Designing a minibinder against a Luteibacter Mor family protein

A tryptophan stands out at this site, sitting beside a tyrosine in a loop next to the target's helices. The target is a Mor transcription activator family protein from Luteibacter, possibly just one domain of it, and the binder has 93 residues in three helices. Every structure and binding effect here is predicted, not measured.

Target: MKDDKSSIDTADMFGDDVSLDADKVIDSLKQLKSHHWEGNVGKLLKAVKWVLNKHLGPERAASLSPEVVMSAIDELGGHIVYWPKGEVIKRALRDIEIATDHFDRGCPIEQLVNRYKLTPQRIYTILAAQREIRRRSGPDLFGFGDGG

Starting binder: SREALKKVFEKALKNGKISKNELKELLEDYEEALQEIKEEIEKLIEQVKKYLIKNLGISEKEADEMVKELREIFKKAYKPYEETAEVVKEVLQ

Modelled complex:
């Protein structure tokens, strides 16, 4: 259930806590210019998947949402300052799907190794990075949580 | 809360952790970055619409509805960043 006072946001940025340090708040404002594109790709993927699920059902949403996001970014790659192209995006979308399979669907590590043809060590590294991205990103489509 | 954030910036100005000019420059950079992000997301949403129509055969009417829904999702996502900018503006008054 979403919080009506601005769903994503206010816990991370507006200081739920009277001990909120001014230096940390100031640093999080500075971080907006250097926001991390991987978190934004993940949020775009989630938003696209949600809309596709509503109109096409969950199975088509799961299979098509990475393709839709990849195509949109590729068409604009090199024309959008903050978004990388090609193989970097493909790896980011793959890593998001690996995290979805594991954290949301309960897929065991050995199945991920076989499905994505990566070593167990690589899968553990990807999952750790994705856990951190998920922790910082929440519903926030920008990297504001990264500064904090 | 909005009031807690406002007090943090007021304290930072009073204690000298940041000058008024520094906070004004930070606000300008922040709003510029937010606007650039919004413009980039809108371009991506336009490409999503084209993909839906061209590659998935979705009618223009339904694609427009899906894009409207995407825009609403992002509009909600921008709200806390917009509110932060408004708080800083109030502090700078």
């Amino acid at each position: 259930m979403k919080d009506d006072k601005s769903s994503i946001d206010t816990a991370d940025m507006f200081g739920d806590d009277v001990s909120l340090d001014a230096d940390k708040v100031i640093d999080s404002l500075k971080q907006l210019k250097s926001h991390h594109w991987e978190g934004n790709v993940g949020k775009l993927l989630k938003a696209v998947k949600w809309v596709l699920n509503k109109h096409l059902g969950p199975e088509r949403a799961a299979s098509l949402s990475p393709e839709v996001v990849m195509s949109a970014i590729d068409e604009l790659g090199g024309h959008i300052v903050y978004w990388p192209k090609g193989e970097v995006i493909k790896r980011a979308l793959r890593d998001i799907e690996i995290a979805t399979d594991h954290f949301d669907r309960g897929c065991p590590i050995e199945q991920l190794v076989n499905r994505y043809k990566l070593t167990p060590q690589r899968i553990y590294t990807i999952l750790a990075a994705q856990r951190e991205i998920r922790r910082r990103s929440g519903p926030d489509l920008f990297g504001f949580g990264d500064g904090g | 809360s909005r009031e807690a954030l406002k007090k943090v910036f007021e304290k930072a100005l009073k204690n000298g952790k940041i000058s008024k000019n520094e906070l004004k420059e930070l606000l300008e950079d922040y709003e510029e970055a937010l606007q650039e992000i919004k413009e980039e997301i809108e371009k991506l949403i336009e490409q999503v619409k084209k993909y839906l129509i061209k590659n998935l055969g979705i009618s223009e009417k339904e694609a427009d509805e899906m894009v409207k829904e995407l825009r609403e999702i992002f509009k909600k996502a921008y709200k806390p960043y917009e509110e932060t900018a408004e708080v800083v503006k109030e502090v700078l008054q």

Changes always refer to the binder. Each variant is built on and compared with the current lead, initially the starting design.

Swap in L26I/L44D/E62H/E65S and the binder ends up weaker in the prediction, with no reliable pose. Binder L44, in helix 2, normally sits among target L44, A72, I73, L76, I80 and W83. Burying a carboxylate there should be costly, but binder L26 and E62 also touch the target, so the blame is uncertain.

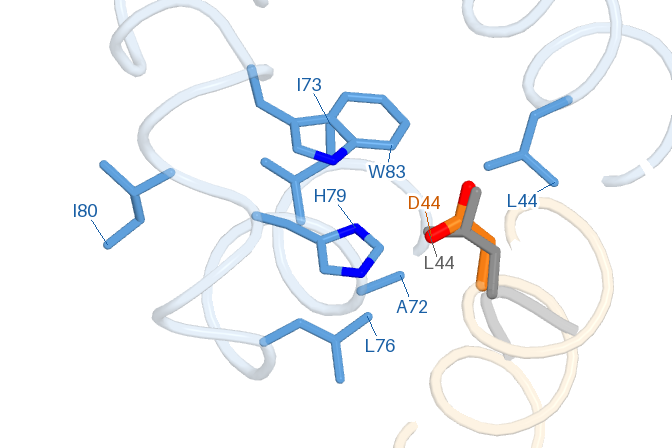
L44D by target I73, L76, I80 and W83, with the old side chain gray, the new one orange and target residues blue. Throughout, dashed lines are the polar contacts of just the one model drawn; the text follows the consensus of the predictions, so the two can differ.

For V48Y/Y51Q/E69V/P80R, predicted affinity declines sharply, and no convincing pose emerges. The changes alter helix 2's contacts with target E67, V68 and S71, and remove binder E69's salt bridge to target K54. Their effects can't be separated.

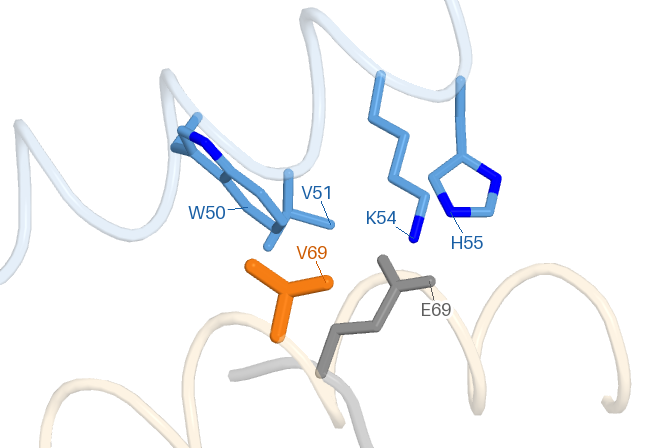
E69V laid onto the earlier pose, near target W50, V51, K54 and H55.

The next variant, P80L, comes out about neutral for computed binding. Neither side chain makes a lasting target contact from this spot in helix 3, which probably explains the indifference.

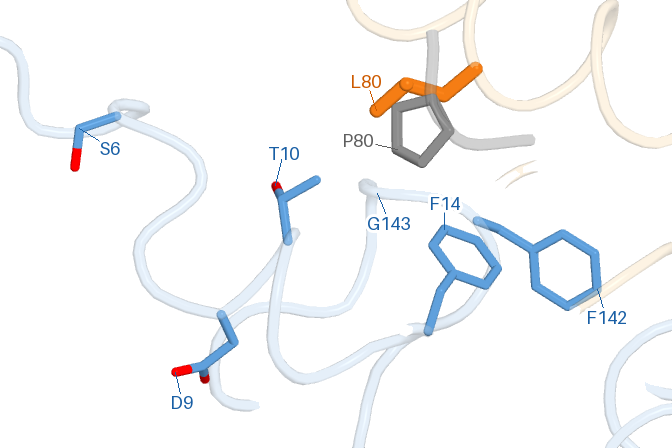
P80L with target F14, F142 and G143.

E69L seems to diminish predicted affinity, leaving the pose uncertain. From helix 3, the glutamate pairs with target K54 and hydrogen-bonds to target H55. Leucine can do neither, and plausibly puts too much greasy bulk at a polar edge.

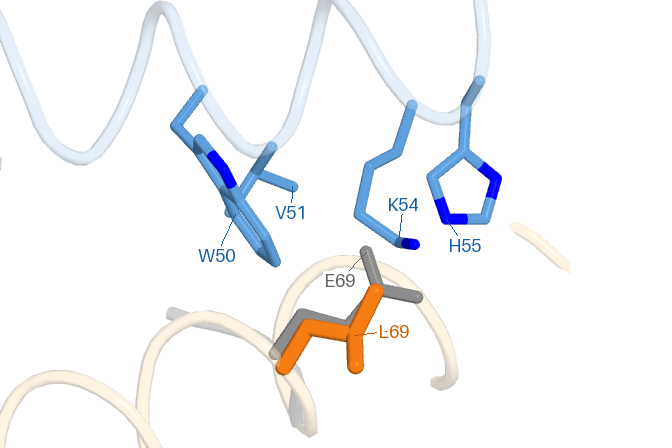
E69L near target K54 and H55.

Put in L5Q/Y30V/E62W/E69K and the modelled binder is much weaker, with no dependable pose. Binder L5 and Y30 normally cover target V25, L29 and L32, while both glutamates hydrogen-bond to target H55. Hydrophobic and polar contacts are disturbed together, so no single culprit stands out.

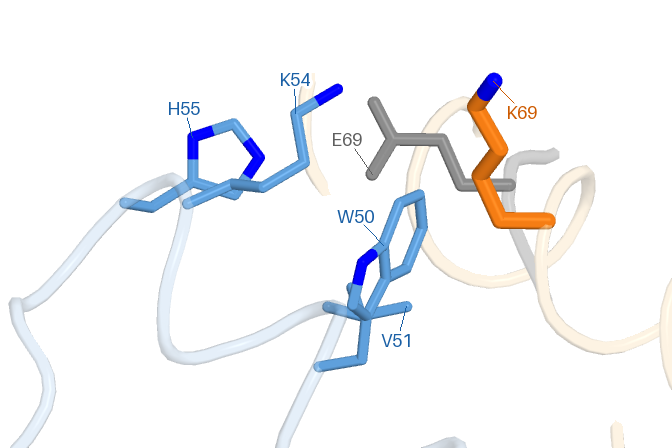
E69K beside target K54 and H55.

With R2V, predicted affinity shows no real departure from the current lead. This position at the start of helix 1 has no consistent target contact either way. Binder F74 picks up target K43, to no evident benefit.

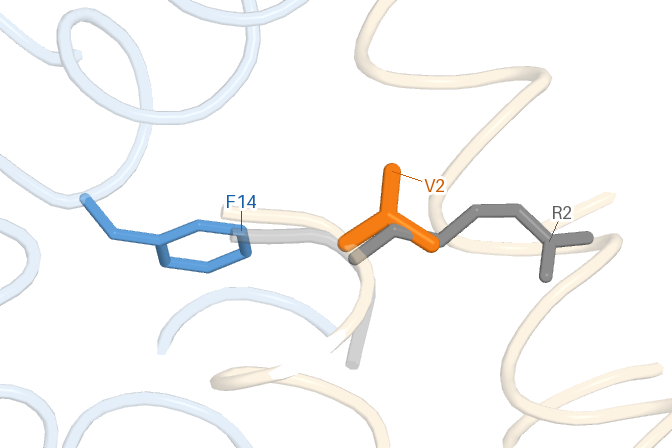
R2V with target F14.

K43E/L44K/Y51F/P80N is strongly destabilizing for computed binding, and the binder can't be placed with confidence. Lysine brings a charge into binder L44's hydrophobic pocket, and phenylalanine lacks the hydroxyl Y51 offers target E67. I suspect the buried charge, though it isn't tested alone.

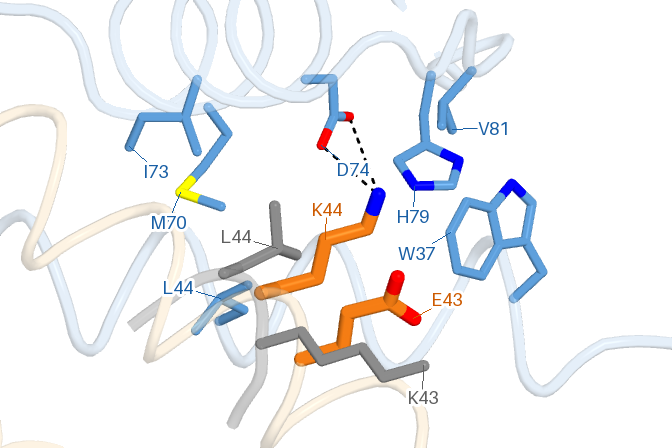
L44K and K43E near target W37, L44, I73 and H79.

F74M seems to enhance predicted affinity greatly, and becomes the current lead. The phenylalanine in helix 3 rests on target L44 and A47; methionine keeps both and adds target K43. Elsewhere, binder E40 gains a hydrogen bond to the target V81 backbone, and binder I41 reaches target W83. A flexible hydrophobe may let the whole interface settle better than a rigid ring does.

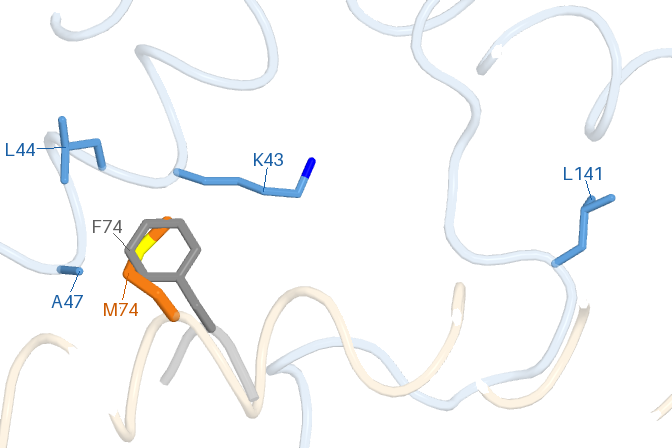
F74M against target K43, L44 and A47.

Swap in D29Q/I37L/E69S/L70I and the binder is expected to bind much like the current lead. Binder I70 keeps leucine's contacts with target A47, V48 and V51, while binder L37 moves from target L32 and H35 to W37 and N40. Salt bridges to target K33 and K54 both disappear. So binder E69 isn't indispensable: a small polar residue is tolerated, at least in this company. The changes aren't kept.

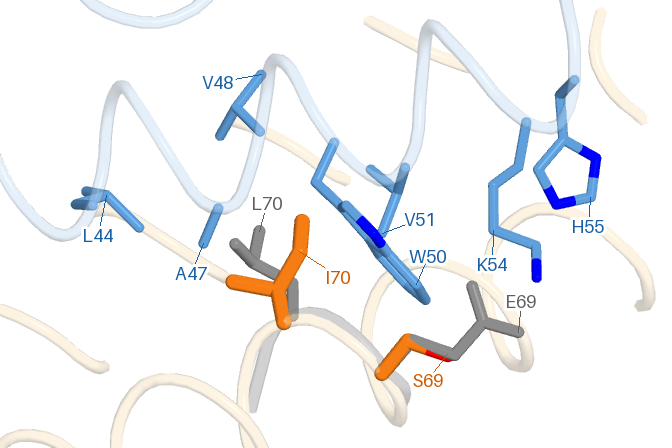
L70I and E69S near target A47, V48, V51 and K54.

For L5Y/F9Y/V48I/T84Q, predicted affinity improves, making this the current lead. In helix 1, Y5 trades target V25 and F142 for L20 and a hydrogen bond to the V18 backbone. Binder Y9 still covers target V25 and L29, and binder I48 still meets target V68. In helix 3, Q84 leaves target F142 to hydrogen-bond with S28 and lean on L29. Helix 2 also packs more against target Y82. The new hydrogen bonds could help, but the credit belongs to the set.

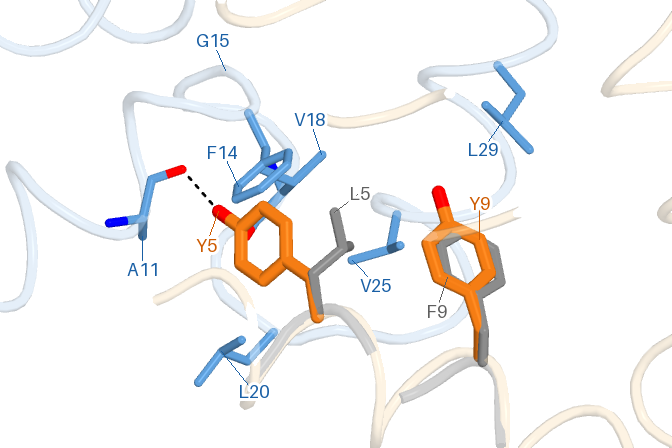
L5Y and F9Y near target V18, L20, V25 and L29, with the old binder laid onto the new pose.

E69K, now on its own, is destabilizing for modelled binding. Lysine lies against target W50 and V51, giving up the salt bridge to K54 and the hydrogen bond to H55. Since serine passed in combination, the trouble may include bringing a positive charge near target K54.

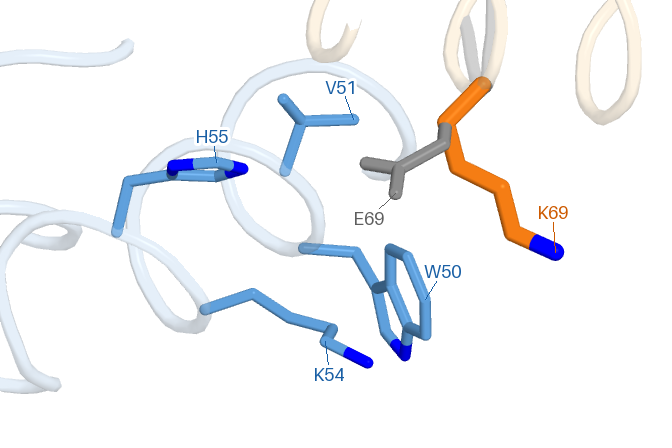
E69K with target W50, V51, K54 and H55.

A12G seems to diminish computed affinity. The alanine only grazes target I26, and glycine only grazes target A22, so its own contacts explain little. Glycine may loosen helix 1, and nearby binder K17 does lose its packing on target A22.

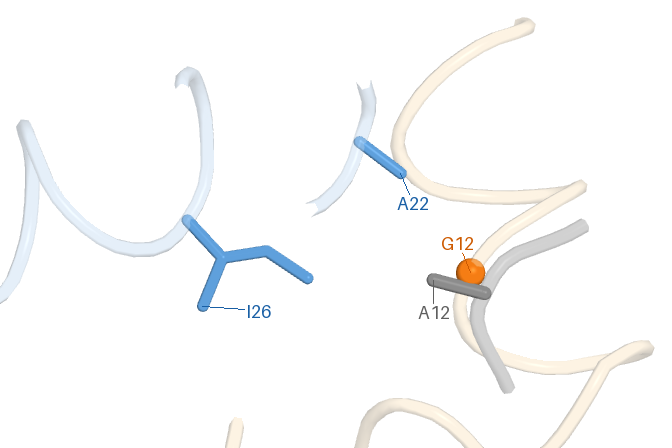
A12G near target A22 and I26.

Introduce Y5F/K17N/A77W/Y78T and the binder ends up far weaker in the model, with a shifted pose. Binder F5 can't hydrogen-bond to the target V18 backbone, and N17, in a binder loop, loses the salt bridge to target D23. Binder T78 gives up tyrosine's hold on target N40 and K43. Binder W77 spreads across target W37, K43, L44 and A47, but that extra packing doesn't rescue the set.

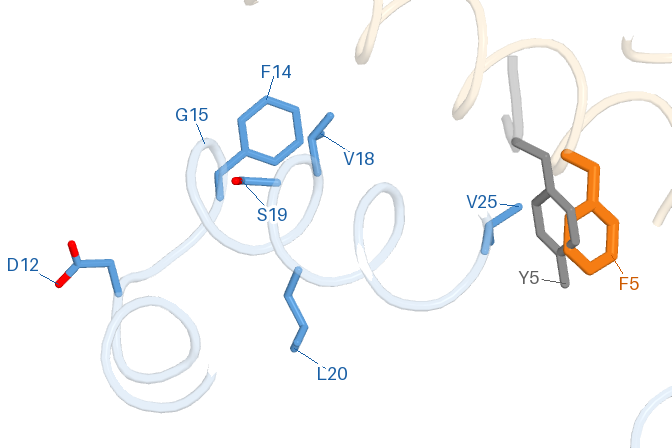
Y5F near target V18, L20 and V25.

With M74S, predicted affinity declines. Methionine's packing on target K43, L44 and A47 vanishes, and serine finds no stable partner. Taken with phenylalanine, this suggests the spot wants nonpolar reach as well as flexibility.

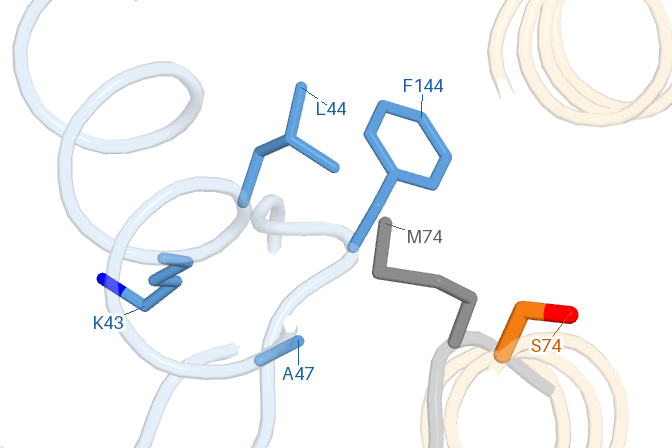
M74S beside target K43, L44 and A47.

Y51E is destabilizing for computed binding. The helix 2 tyrosine lies across target V68 and S71. Glutamate hydrogen-bonds to S71 but loses V68 and comes close to target E75. Lost packing and repulsion between like charges probably outweigh the new bond.

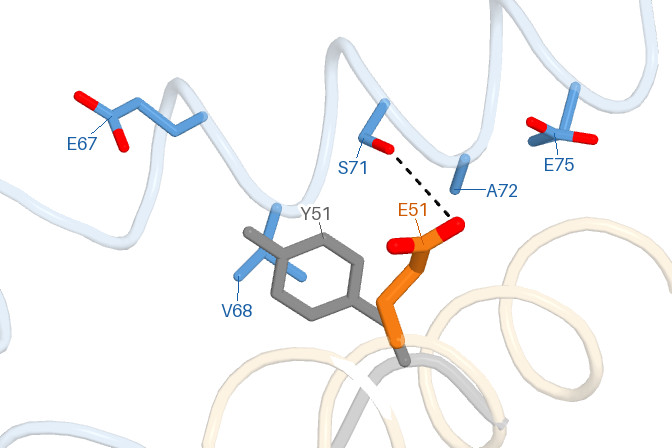
Y51E near target V68, S71 and E75.

E36Y seems to lower predicted affinity. From helix 2, the glutamate both packs against and hydrogen-bonds to target Y82, whereas tyrosine makes no persistent contact. Binder A33 and I37 lose target Y82 too, and binder E40 loses its bond to the target V81 backbone. The glutamate apparently helps seat this helix against the loop.

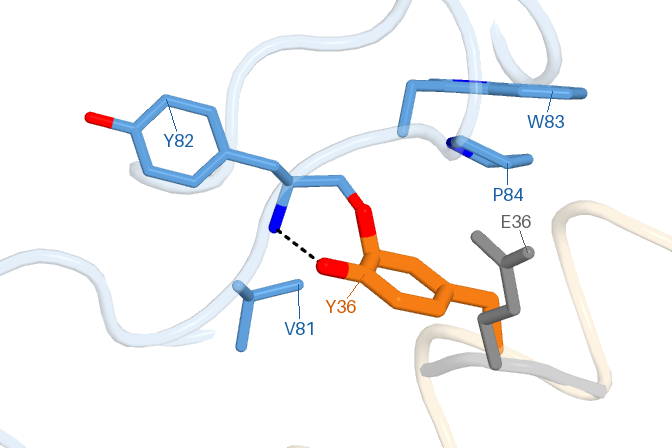
E36Y by target V81, Y82 and W83.

Swap in L56G and the binder is predicted to be much weaker. Leucine, at the end of helix 2, packs on target L64; glycine manages only a backbone hydrogen bond to target R60. Distant contacts with target L29, K33 and Y82 also go, so the leucine may steady the whole helix.

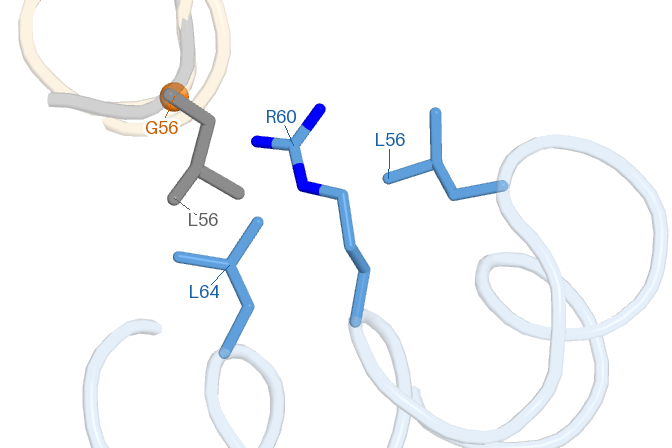
L56G near target L56, R60 and L64.

For V8K/L23V/L44F/M66N, predicted affinity falls steeply, and no trustworthy pose remains. Binder V8 normally touches target L20, A22 and V25, and binder M66 touches target V51 and H55. Both hydrophobes turn polar, while phenylalanine may crowd the pocket lined by target I73 and W83. Any of these could contribute.

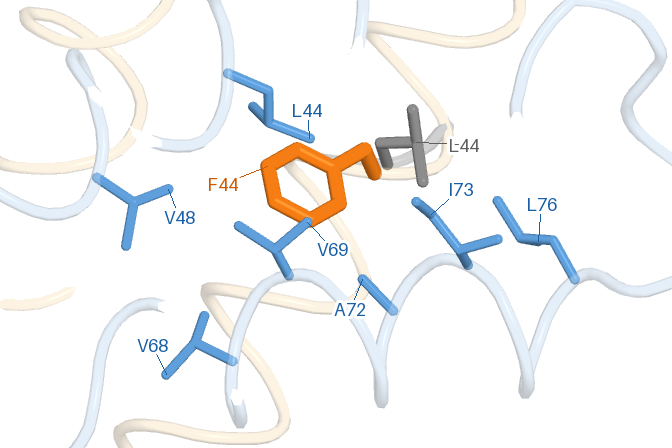
L44F laid onto the earlier pose, near target A72, I73 and L76.

The best design overall carries L5Y/F9Y/V48I/F74M/T84Q. Its predicted binding is far better than the start's, and its interface is modelled with confidence.

Final binder: SREAYKKVYEKALKNGKISKNELKELLEDYEEALQEIKEEIEKLIEQIKKYLIKNLGISEKEADEMVKELREIMKKAYKPYEEQAEVVKEVLQ

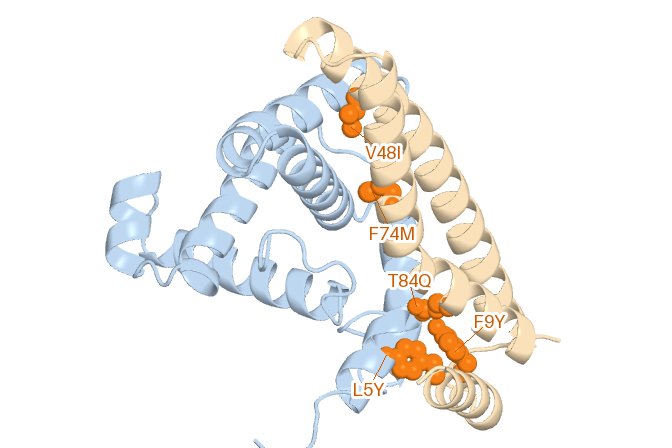
The final complex, with the target pale blue, the binder pale orange and side chains that differ from the start as orange spheres.

The predictions favor a long hydrophobic interface with polar contacts along its edges. Single changes give the clearest guidance: a flexible hydrophobe, methionine, at binder position 74 against target K43, L44 and A47; leucine at binder 56 against target L64; and tyrosine at binder 51 over target V68 and S71. They also favor glutamate at binder 36 for target Y82, and at binder 69 for target K54 and H55, though serine passes there in combination.

On evidence from combined changes only, they favor keeping binder L44 in the pocket by target W83, along with the set Y5, Y9, I48 and Q84, which adds hydrogen bonds to the target V18 backbone and S28. Binder positions 2 and 80 look tolerant. The models argue against glycine at binder 12 or 56, serine at 74, glutamate at 51, tyrosine at 36, leucine or lysine at 69, and probably a charge or a ring at 44.